User: How can a small protein grip a surface where oily side chains lie among charged ones? The target is ferrous iron transporter B from Campylobacterales, and the design is a 63-residue minibinder.

Target sequence: MKKIKIALVGQPNVGKSLLINALCKANMKVGNFSGVTIEKASAKTFYKNYEFEVIDLPGTYSLDGYSEEEKITRHFLNQNDYDVIVNVLDATNLERNLILSAELLSLNKKMLLALNMCDEAKKEGIELDTSILSQEFQSQVVEISAKTKENLELLLQKIIILFESKFIPRSQFYTPLCEKSPEKEDLLYL

Starting binder: MPSPYQLIHRRDGKESVLDLTETEYEIMRQLIEILAKVYGANPDIEAKFTLPSPKGEIVVTSR

Here is the predicted structure of the unmutated complex.
Amino acid sequence: MKKIKIALVGQPNVGKSLLINALCKANMKVGNFSGVTIEKASAKTFYKNYEFEVIDLPGTYSLDGYSEEEKITRHFLNQNDYDVIVNVLDATNLERNLILSAELLSLNKKMLLALNMCDEAKKEGIELDTSILSQEFQSQVVEISAKTKENLELLLQKIIILFESKFIPRSQFYTPLCEKSPEKEDLLYL
Amino acid sequence: MPSPYQLIHRRDGKESVLDLTETEYEIMRQLIEILAKVYGANPDIEAKFTLPSPKGEIVVTSR
Repeated sequence: MKKIKIALVGQPNVGKSLLINALCKANMKVGNFSGVTIEKASAKTFYKNYEFEVIDLPGTYSLDGYSEEEKITRHFLNQNDYDVIVNVLDATNLERNLILSAELLSLNKKMLLALNMCDEAKKEGIELDTSILSQEFQSQVVEISAKTKENLELLLQKIIILFESKFIPRSQFYTPLCEKSPEKEDLLYL
Repeated sequence: MPSPYQLIHRRDGKESVLDLTETEYEIMRQLIEILAKVYGANPDIEAKFTLPSPKGEIVVTSR
């Protein structure tokens, strides 16, 4: 049985926790990230001949900040202890959510966009051209609803395709400078 | 002290203002034309980056 480690990333209040519960039936393991009191949660689910481990990273608005959540998320994502990034976005507030998506793209990792709350987006008359979004981020876009469970099986199917793909997106965006600056001196005081 | 960079969302006569870091502002500037295509809208980018969206007007500005 093949194993896929998923880094689940998103801004606060995009429905990440509801998605994990819907996918994994609340079989959660909880601890803390090393050296801080910020919760680390992971859960497992199975689909076809794959075991999925979903690692729930702290909600953060961007990777370019100094909060403990941002530092933990940035540090974890710069390591290789996962296979793919699943970026959960709120379809009803796309503009703010895409700041984080652009920063994730700059990590040069396998990535897909899970566009959550598609049921609320339809009710609000929000129409999004997801093919343009997919082209610009060189990443698959899957419209889902963690609330109604719409397209959650499709999400797992797309994660398998991503895992088996050799394609790595290349960012077109200006990346955060603080990860490339000599701010290690600032970090010594953490 | 407020950031010189803002994302402003205007809807139904109300305004919500989000302060952006310089890095977030530079990313958002690059995103405005993408968002315009995704929403099927035409931005005004001469003095401010202004975009109609399904949930109201979005403004990205620096002061």

Reply: It has to cover nonpolar surface without burying charges that lack partners. All structures and outcomes here are a model's predictions, plausible but never measured. Each step edits the parent sequence, the best binder so far.

User: Binder L18 touches target R96, and binder K37 touches target I132. What is the predicted consequence of L18→V + K37→Y?

Reply: Essentially unaltered binding, so the parent sequence stays. Both replacements keep those contacts, which may need only a nonpolar stretch of side chain.

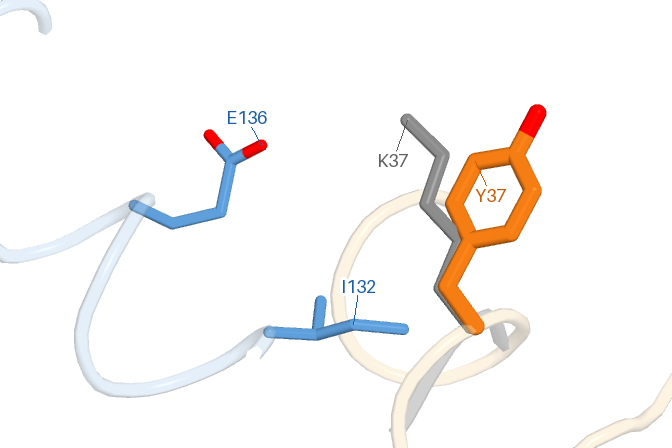
K37→Y beside target I132 and E136, with the old side chain gray, the new orange and target residues blue. Dashes in these pictures mark polar contacts in a single prediction; the text follows the consensus of the predictions, so the two can differ.

User: T23 hydrogen-bonds to target D64, while binder E33 and A47 lack steady contacts. What does T23→S + E33→G + A47→N do to predicted affinity?

Reply: Raises it, and all three edits carry forward. Serine keeps the hydrogen bond and meets target P176, while binder R11 gains a salt bridge to target E124. These additions may help, but no single edit can take the credit.

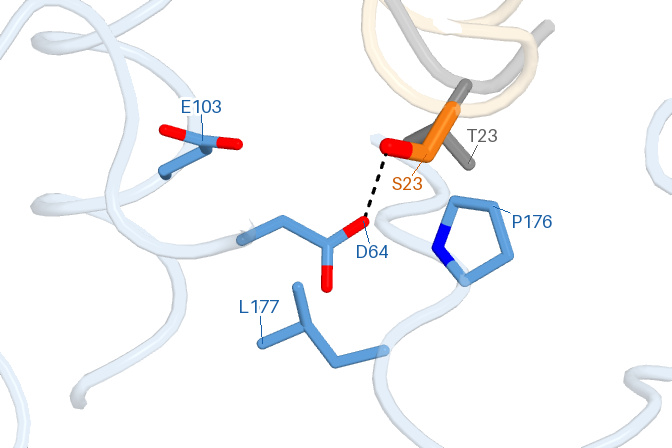
T23→S near target D64 and P176.

User: R11 has that bridge, and binder Y39 hydrogen-bonds to target E95 and rests against L128. Would R11→V + Y39→R give a better predicted binder?

Reply: No, a far worse one. Valine loses the bridge. Arginine pairs with target E95 but leaves L128, suggesting that charge cannot replace the ring's packing.

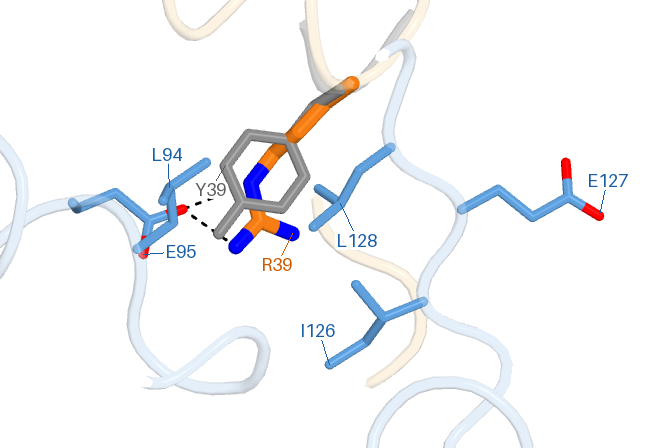
Y39→R near target E95 and L128.

User: H9 hydrogen-bonds to target E95, and binder S53 to target G125's backbone. Binder V38 nestles among target L128, I132 and L133, sharing a backbone hydrogen bond with D129. Is H9→Y + V38→F + S53→Y predicted to be beneficial, detrimental or neutral?

Reply: Strongly detrimental. Both tyrosines find hydrogen bonds, but phenylalanine loses target I132 and the D129 backbone bond. Its bulk may keep the binder's helix from seating closely.

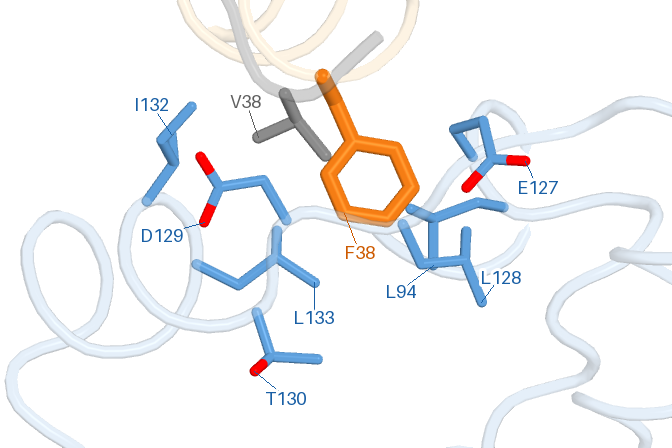
V38→F among target L128, D129, I132 and L133.

User: R11 pairs with target E124. On the binder's helix, E26 has no steady partner and L31 touches target L98, F137 and F173. How does modelled binding respond to R11→K + E26→R + L31→I?

Reply: It barely changes. Positions 11 and 26 make no lasting contact, and isoleucine gives up target F137. Binder I34 picks up that ring, perhaps compensating.

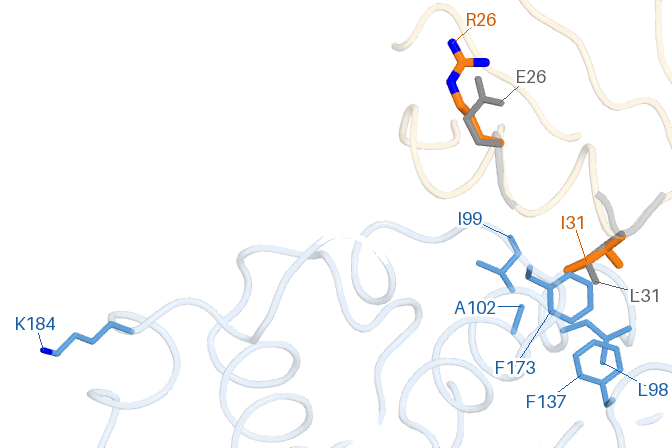
L31→I + E26→R with target L98, F137, F173 and K184.

User: S23 contacts target D64 and P176, while binder E26 remains free. What happens to predicted affinity with S23→T + E26→L?

Reply: It stays about level. Threonine keeps the hydrogen bond to target D64 and leucine finds no partner, so either small hydroxyl residue seems to suit position 23.

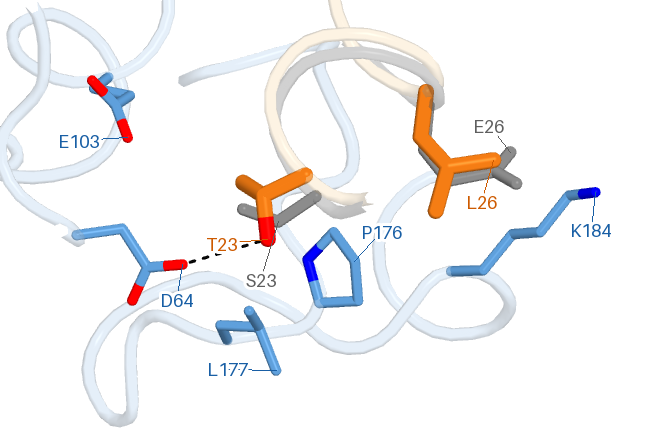
S23→T + E26→L with target D64, P176 and K184.

User: Binder L7 touches target R96, binder L20 grazes target I99, and binder Q30 lies against target F173 and Y174, hydrogen-bonding to the latter's backbone. Should I expect a better binder from L7→H + L20→V + Q30→L?

Reply: No, a much worse one is predicted. Positions 7 and 20 disengage, and L30 keeps only target F173. Leucine cannot replace glutamine's side-chain hydrogen bond, which plausibly contributes.

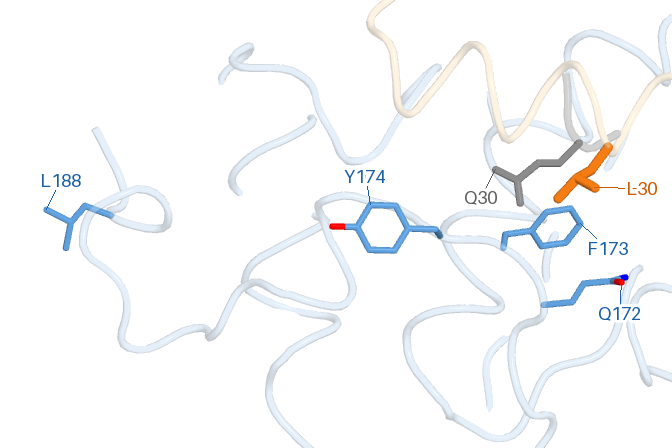
Q30→L beside target F173 and Y174.

User: Binder L35 sits against target L94, E95 and L98, and binder Y39 against target E95 and L128. Which label fits the prediction for L35→F + Y39→R?

Reply: Strongly detrimental. Phenylalanine loses target L94, and arginine again bridges to E95 while abandoning L128. Both steps containing Y39→R fare badly, which implicates it without isolating it.

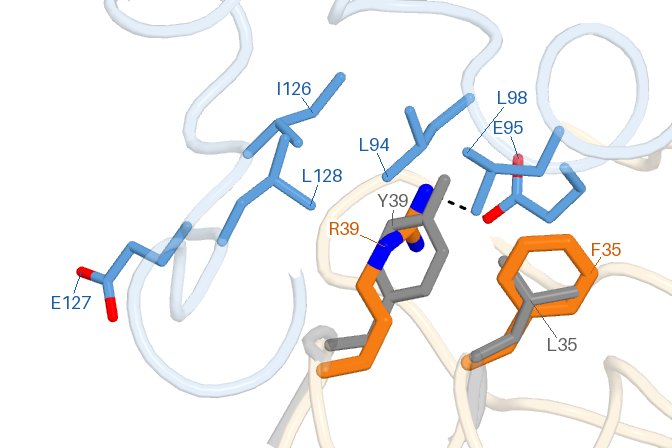
L35→F + Y39→R near target L94, E95, L98 and L128.

User: K37 leans on target I132, while P52, on a binder strand, has no steady contact. Summarise the predicted consequence of K37→R + P52→F.

Reply: Greatly enhanced binding, and both edits join the parent sequence. Arginine keeps target I132 and adds a salt bridge to E136. The binder shifts, with its R11 now bonding to target G125's backbone and its D19 backbone to target R96. F52 has no steady target contact but might act through the fold, so the bridge may be only part of the explanation.

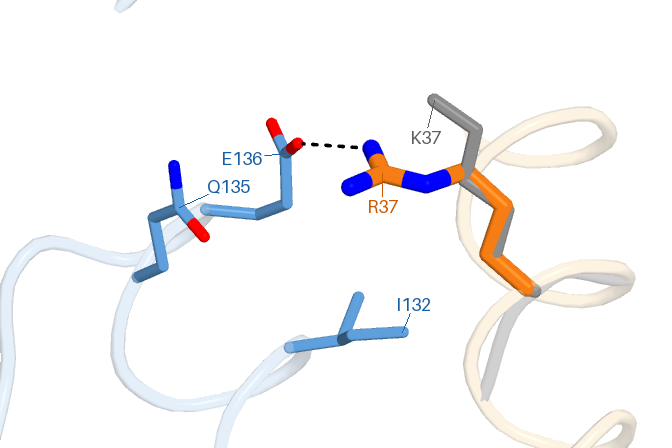
K37→R beside target I132 and E136.

User: R11 has that backbone bond, binder E24 pairs with target R96, and both E24 and binder M28 touch target I99. What does R11→P + E24→D + M28→V do to computed affinity?

Reply: Lowers it. The contacts with target I99 survive, but the shorter aspartate loses R96 and sits near target E103, probably repelling it. Proline drops the hydrogen bond and may distort its strand.

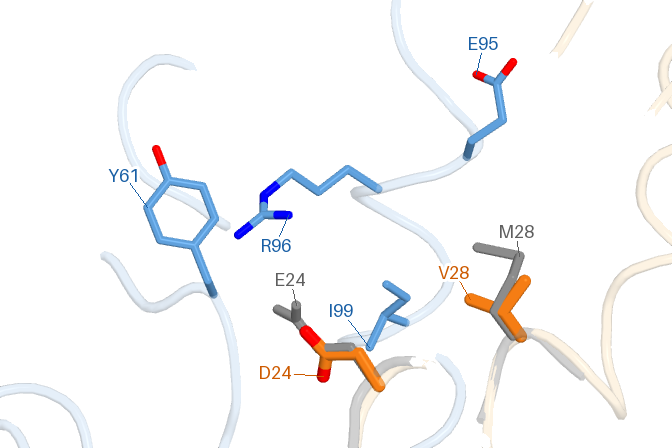
E24→D + M28→V near target R96 and I99.

User: S23 now only brushes target D64, and binder S16 and I32 have no steady partners. Would ordering S16→T + S23→T + I32→V get me a better binder?

Reply: No, a roughly equivalent one is predicted. T23 touches target P176 and the other two remain unengaged, as seems reasonable for conservative edits outside the interface's core.

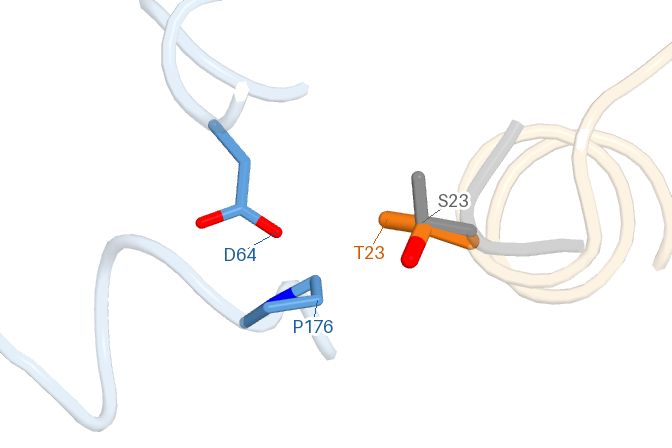
S23→T near target D64 and P176.

User: R11 bonds to target G125, and binder E24 contacts target R96 and I99. How would you label the predicted effect of R11→L + E24→L?

Reply: Strongly detrimental. The binder shifts, L11 loses contact, and L24 keeps target I99 without the R96 bridge. Together with the aspartate variant, this suggests position 24 needs both charge and reach.

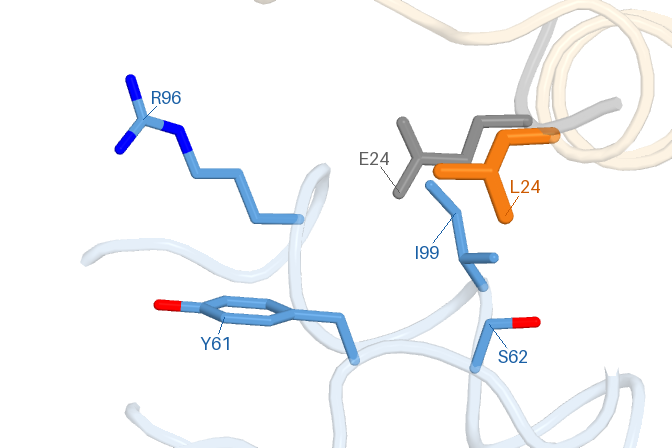
E24→L near target R96 and I99.

User: L20, in a binder loop, skims target I99, while binder R37 engages target I132 and E136. What is the expected consequence of L20→Q + R37→Q?

Reply: Greatly reduced binding. The variant cannot be placed reliably, so its contacts are unknown. Neutral glutamine cannot form a salt bridge, which is one possible cause.

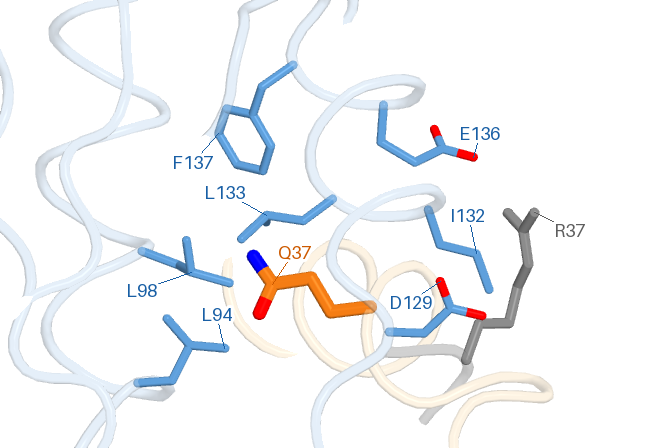
R37→Q overlaid on the parent sequence's pose, near target I132 and E136.

User: Binder E24 and R37 hold their salt bridges, and binder A41 fits against target E127, L128 and D129. Tell me what E24→F + R37→K + A41→R does to predicted affinity.

Reply: Lowers it sharply, again with no trustworthy placement. Removing the acid at 24 or crowding position 41 could be responsible. Lysine at 37 seems less likely to act alone, since earlier designs dock with it.

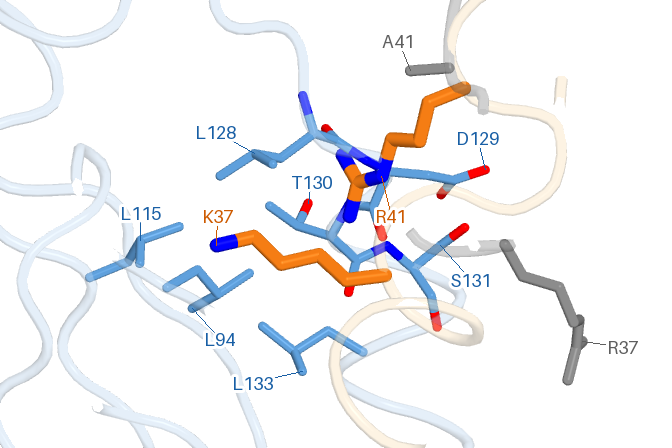
R37→K + A41→R overlaid on the parent sequence's pose, near target L128, D129 and L133.

User: R11 bonds to target G125, binder L18 touches target E95 and R96, and binder L35 touches target E95 and L98. Is R11→W + L18→K + L35→I predicted to bind better?

Reply: No, about equally. Tryptophan covers target G125 and I126 and bonds to E124's backbone, while lysine bridges to E95. However, isoleucine loses target L98 and binder H9 loses target E95, so gains and losses may cancel.

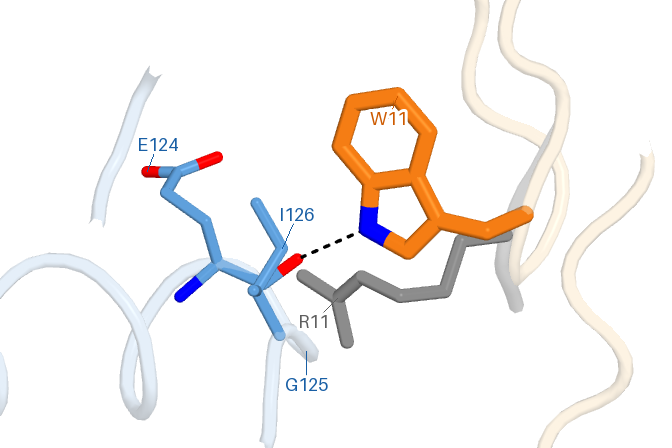
R11→W beside target E124, G125 and I126.

User: Which design comes out best?

Reply: The one carrying T23→S + E33→G + K37→R + A47→N + P52→F, predicted to bind far better than the start, with a confidently modelled interface.

Final binder: MPSPYQLIHRRDGKESVLDLTESEYEIMRQLIGILARVYGANPDIENKFTLFSPKGEIVVTSR

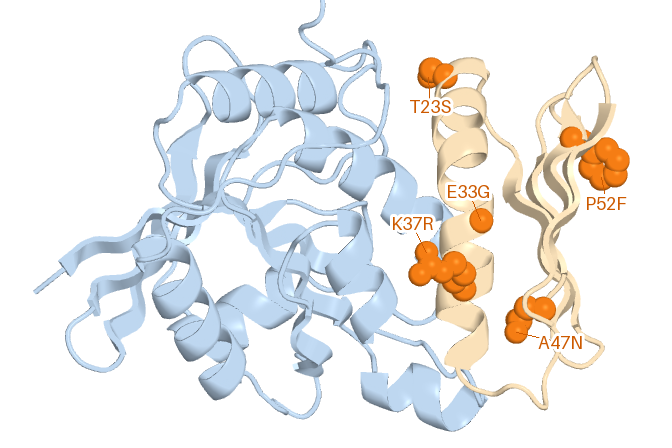
The final complex, with the target pale blue, the binder pale orange and side chains that differ from the start as orange spheres.

User: What does this target want from a binder?

Reply: The predictions favor a helix whose nonpolar I27, L31, I34 and L35 cover the patch around target L98, I99, F137 and F173. Flanking it, they favor glutamate at binder position 24 for target R96, arginine at 37 for target E136, and glutamine at 30 for target Y174's backbone. Near target L128, they favor compact side chains at 38 and 41, and a tyrosine at 39 that also hydrogen-bonds to target E95.

Binder positions 18, 23 and 26 appear more tolerant. The predictions argue against shortening or neutralising the acid at 24, removing the charge at 37, adding bulk at 38 or 41, or placing leucine at 30 or arginine at 39. Each preference is an inference, because every step combines several edits.